# Nanobody mutations against an Enterobacteriaceae molecular chaperone

Target, a molecular chaperone from Enterobacteriaceae: MNIRRLSLHITVMLIGALLFCKQIQAATYVNQTRLIVTEQSREVSFSIVNEGDAPVLMQLWSDRGTLLERPEIIKMPFIITPPVFRLEGGKSRAIRLQLVGHTQDLVADRESIFWLNALEVPQKPNANNNRNVLQMAFRTRIKLLYRPAATANTTIEDAVKALRTVITSSGVKLENRSPLHISLLSVTLAGGRTLSSLPNEGTLAPFSDMEIPLSHVESLAAVTWIDDFGVAHVNRF

Starting nanobody, numbered sequentially along the chain: QLQLVESGGGLVQAGGSMRLSCAASRNIEFNPVGWHRQAPGKQRELVAKILNNLYGYADSVKGRFTISRDNTKNTVYLQMNSLKVEDTAVYYCAAYIIRLRKFYWGQGTQVTVSS

All structures and binding outcomes here are predictions from a modelled interface, not measurements.

1. How do the binder mutations Leu51Trp in CDR2 and Arg99Ile in CDR3 affect the starting design? Prediction: The modelled interaction gets much weaker, so the start remains the running best. Leu51 lay against target Gln32 and Phe229, while Arg99 touched target Tyr29 and formed a salt bridge with target Glu51. The variant cannot be placed reliably, so its contacts are unknown, and neither mutation can be blamed alone.

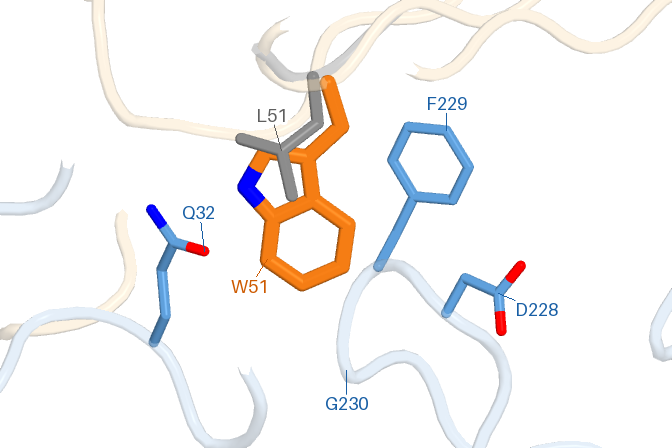
Leu51Trp overlaid on the earlier pose near target Gln32 and Phe229, with the old side chain gray, the new one orange and target residues blue. In every panel, a dashed line is a polar contact in that particular model; the description keeps to bonds found in a majority of the models.

2. What does Ile98Val in CDR3 do? Prediction: It is expected to enhance affinity, and this variant becomes the running best. Isoleucine rested on target Gln32, whereas valine, one carbon smaller, meets target Thr33. A compact side chain may fit this spot more comfortably.

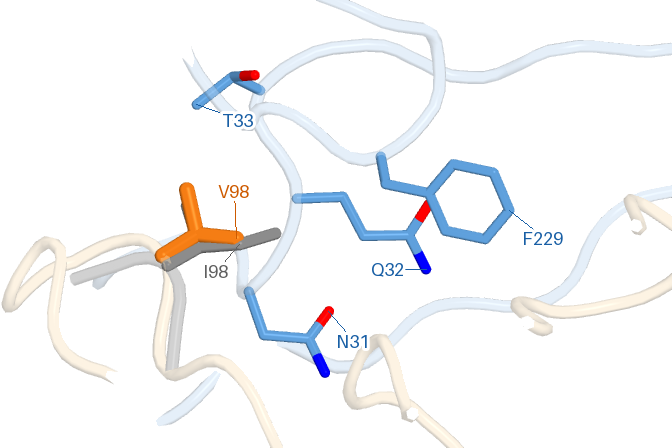
Ile98Val beside target Gln32, Thr33 and Phe229.

3. What follows from pairing Asn52Arg and Tyr55Phe in CDR2? Prediction: The modelled interface deteriorates sharply, and both are dropped. Asn52 contacted target Val44 and hydrogen-bonded to the backbone of target Ser45, while Tyr55 only grazed target Phe229. No dependable pose emerges for the variant. A long arginine might be unable to replace that close hydrogen bond, but the two mutations are not tested separately.

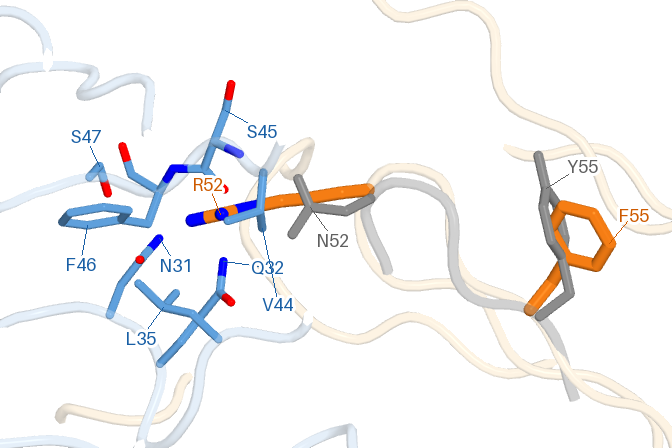
Asn52Arg and Tyr55Phe overlaid on the earlier pose, with target Val44, Ser45 and Phe46.

4. How does the binder fare with Val33Leu in CDR1 and Val98Phe in CDR3? Prediction: It is predicted to bind more weakly, and neither is kept. Binder position 33 has no lasting target contact before or after. Phe98 trades valine's contact with target Thr33 for target Asn31, Gln32, Phe229 and Gly230. The ring may crowd the site despite its wider reach, though Leu33 could also contribute.

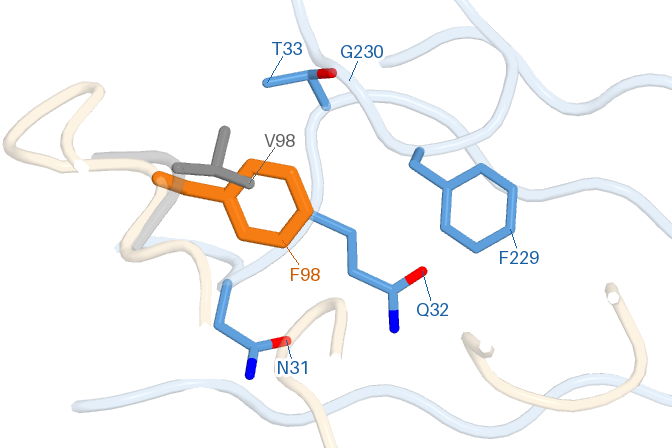
Val98Phe among target Asn31, Gln32, Thr33, Phe229 and Gly230.

5. What is the effect of Gly56Lys in CDR2? Prediction: The modelled interaction gets stronger, and Lys56 joins the running best. Glycine made no persistent contact, but lysine reaches target Glu157 and Phe229. Its positive tip plausibly suits the acid, and its hydrocarbon stem the ring. The gain comes even though binder Lys49 loses its own salt bridge to Glu157.

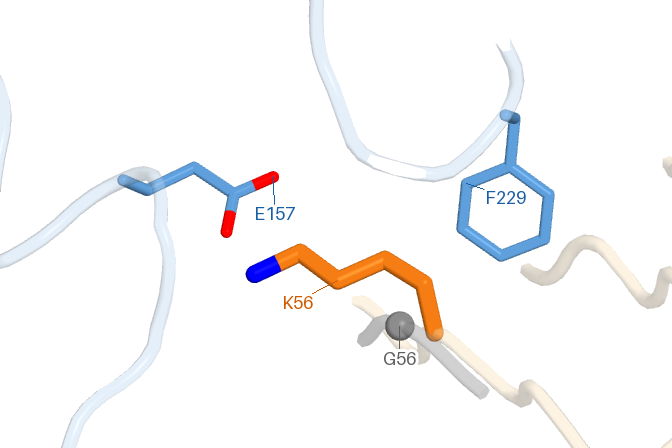
Gly56Lys with target Glu157 and Phe229.

6. What happens with Arg99Gly in CDR3? Prediction: This mutation is expected to reduce affinity greatly, so Arg99 stays. Glycine gives up the salt bridge to target Glu51 and scarcely reaches target Tyr29. Elsewhere, binder Tyr96 leaves target Val231, binder Val98 gains target Gln32, and binder Asn31 hydrogen-bonds to target Asn31. Losing arginine's contacts probably explains much of the cost, and a more flexible loop may add to it.

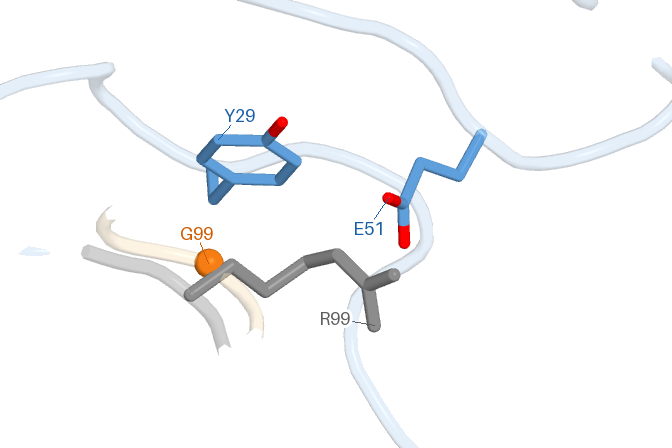
Arg99Gly with target Tyr29 and Glu51.

7. What comes of combining Phe30Met in CDR1 with Arg99Asn in CDR3? Prediction: The variant is predicted to bind far more weakly and is set aside. Phe30 lay on target Ser45, Phe46, Ser47 and Ala94, whereas methionine sits against target Tyr29, Val30, Asn31 and Val49. Asn99 keeps none of arginine's contacts. Binder Asn52 and Asn53 also lose target Val44 and Ser41, while binder Arg101 meets target Leu185. This suggests a shifted pose, which cannot be traced to either mutation alone.

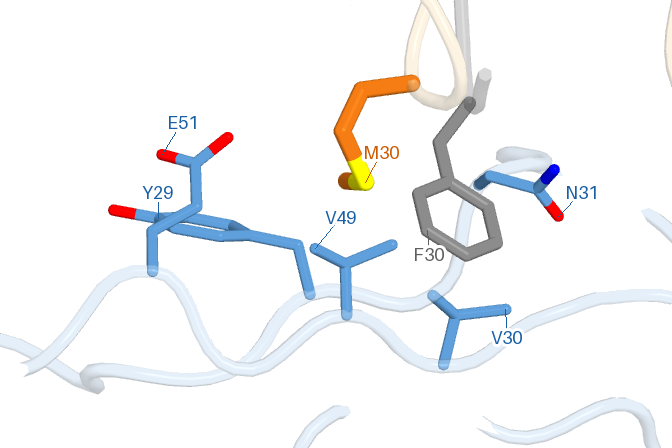
Phe30Met, with the earlier binder overlaid on the new pose, near target Tyr29, Val30, Asn31 and Val49.

8. How does Arg99Phe compare with the running best? Prediction: Predicted binding is reduced, and arginine is retained. The ring preserves contact with target Tyr29 but cannot form the salt bridge to target Glu51. The loss is smaller than with glycine, suggesting that both packing and charge matter at this CDR3 position.

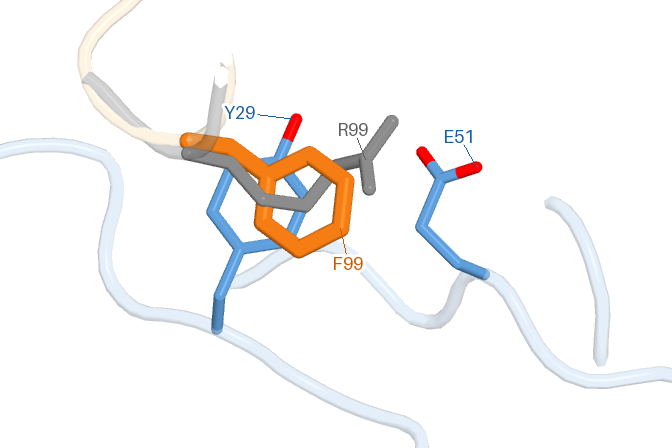
Arg99Phe beside target Tyr29 and Glu51.

9. What do Lys49Trp in CDR2 and Val98Asn in CDR3 do together? Prediction: The modelled interface improves, and both enter the running best. Trp49 gives up lysine's salt bridge to target Asp227 but stays against target Phe229. Asn98 keeps the contact with target Thr33 and adds a hydrogen bond to the Phe229 backbone. Binder Arg99 loses its packing against target Glu51, though their salt bridge remains. Aromatic packing, the new hydrogen bond or both could account for the gain.

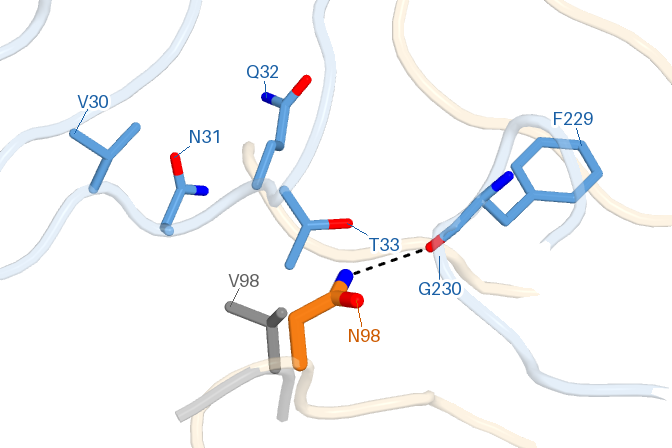
Val98Asn among target Gln32, Thr33, Phe229 and Gly230.

10. What does Asn98Phe do in this setting? Prediction: The modelled interaction becomes much weaker, so Asn98 stays. Phenylalanine touches target Thr33 and Gly230 but loses the hydrogen bond to the backbone of target Phe229. A new bond from binder Asn52 to target Gln32 does not compensate. Together with variant 4, this suggests that the site suits a compact residue better than a bulky ring.

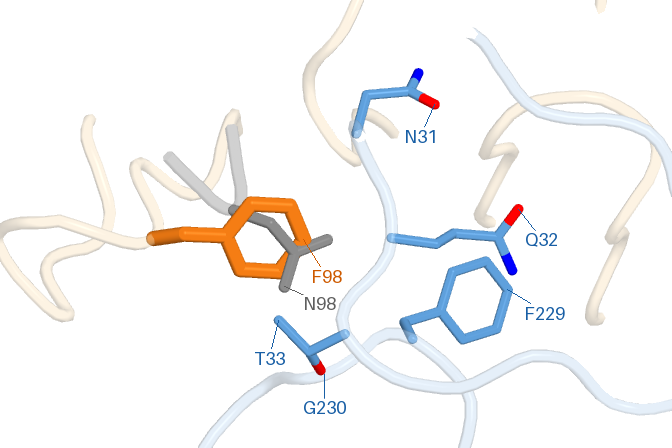
Asn98Phe near target Thr33, Phe229 and Gly230.

11. How does Phe103Leu in CDR3 affect the interface? Prediction: It is expected to reduce affinity and is not adopted. Phenylalanine rested against target Val231, while leucine holds no stable contact. Both are hydrophobic, so the ring's reach is probably what counts.

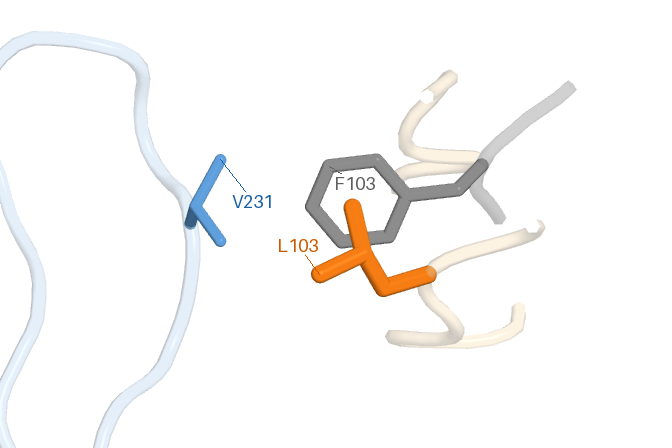
Phe103Leu with target Val231.

12. What results from Phe30Asn in CDR1? Prediction: The modelled interface deteriorates, and Phe30 is kept. Asparagine retains the backbone hydrogen bond to target Asn31 and adds bonds to target Gln32, Ser47 and the Phe46 backbone. Its packing, however, shrinks to target Ser45 and Phe46, leaving Ala94 behind. The added bonds must compete with water and apparently cannot replace the ring's broad contact.

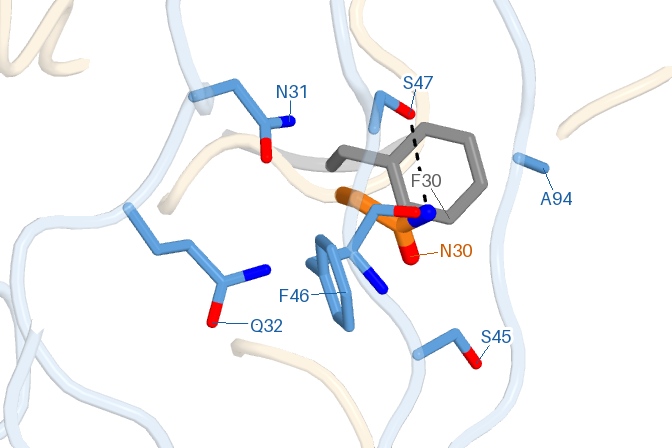
Phe30Asn among target Asn31, Gln32, Ser45, Phe46, Ser47 and Ala94.

13. What about Asn31Gln in the binder's CDR1? Prediction: The variant is predicted to bind more weakly and is discarded. Asparagine only brushed target Asn31, and glutamine only brushes target Tyr29. The larger change is next door, where binder Phe30 leaves target Ser45, Phe46 and Ala94 for target Val49 and Ser92. Binder Asn52 gains a hydrogen bond to target Asn31, but the displacement of Phe30 seems to outweigh it.

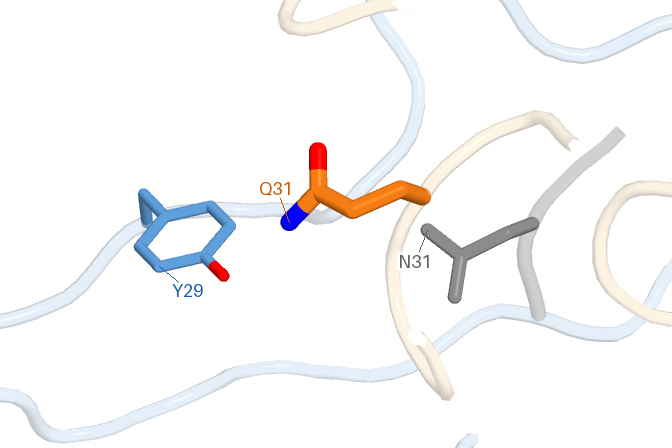
Asn31Gln near target Tyr29.

14. How does the design respond to Tyr96Arg in CDR3? Prediction: Predicted binding is reduced, so Tyr96 remains. Both side chains contact target Val231, and binder Arg99 even regains its packing against target Glu51. The contacts do not explain the loss, although a ring may suit nonpolar valine better than a charged group does.

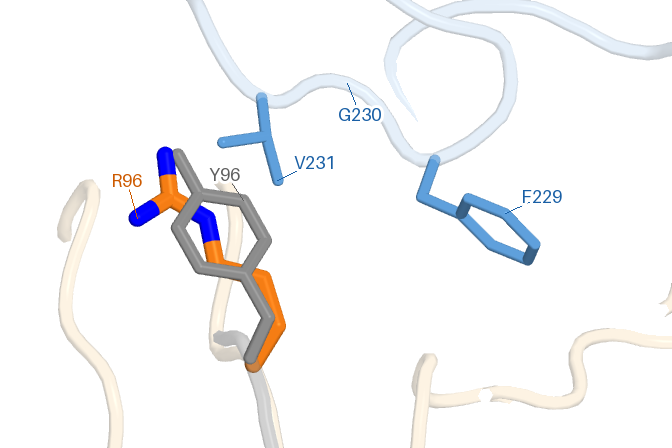
Tyr96Arg beside target Phe229, Gly230 and Val231.

15. What does Asn31Tyr in the binder's CDR1 do? Prediction: The modelled interaction gets weaker, and the running best stands. Tyrosine exchanges a glancing contact with target Asn31 for one with target Tyr29. Binder Phe30 shifts to target Val49 and Ser92, and binder Asn52 bonds to target Asn31, just as with glutamine. The repeated pattern suggests that larger residues here disturb the seating of Phe30.

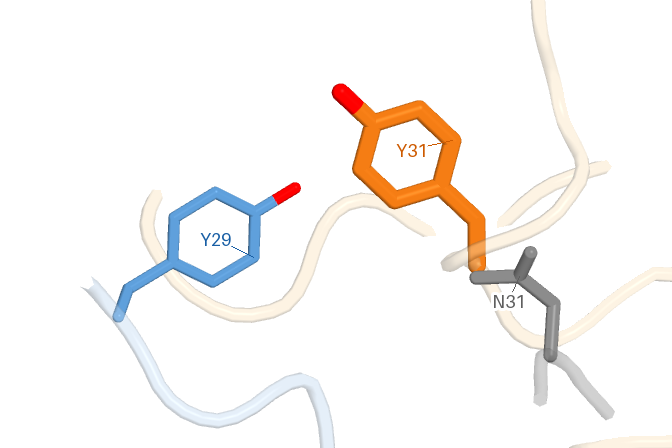
Asn31Tyr near target Tyr29.

The best design overall is variant 9, which carries Lys49Trp, Gly56Lys and Ile98Asn relative to the start. It has a confidently modelled interface and is predicted to bind far more tightly than the starting nanobody.

Final sequence: QLQLVESGGGLVQAGGSMRLSCAASRNIEFNPVGWHRQAPGKQRELVAWILNNLYKYADSVKGRFTISRDNTKNTVYLQMNSLKVEDTAVYYCAAYINRLRKFYWGQGTQVTVSS

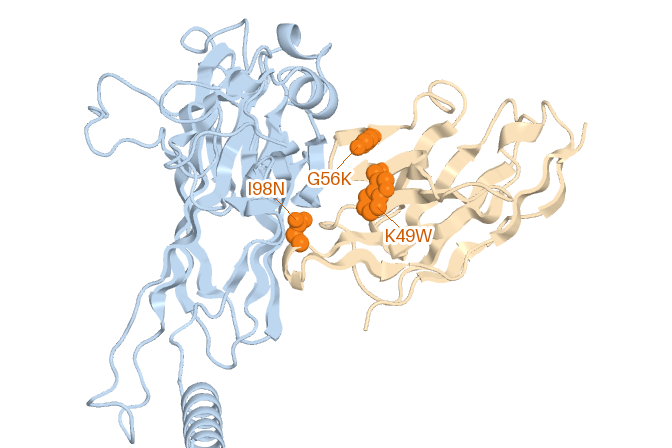
The whole final complex, with the target pale blue, the binder pale orange and side chains that differ from the start as orange spheres.

In CDR1, the predictions favor aromatic Phe30 lying across target Ser45, Phe46, Ser47 and Ala94, with the binder's small Asn31 beside it. In CDR2, they favor Trp49, Leu51 and Lys56 gathered around target Phe229, with Lys56 also forming a salt bridge to target Glu157 in the final model. Binder Asn52 keeps its hydrogen bond to the backbone of target Ser45.

In CDR3, they favor a compact residue at 98, with asparagine able to bond to the backbone of target Phe229. They also favor long, positive Arg99 for target Tyr29 and Glu51, and aromatic rings at 96 and 103 against target Val231. They disfavor bulk at binder positions 31 and 98, replacing Arg99, and giving up the rings at 30, 96 or 103, even when the substitute brings extra hydrogen bonds.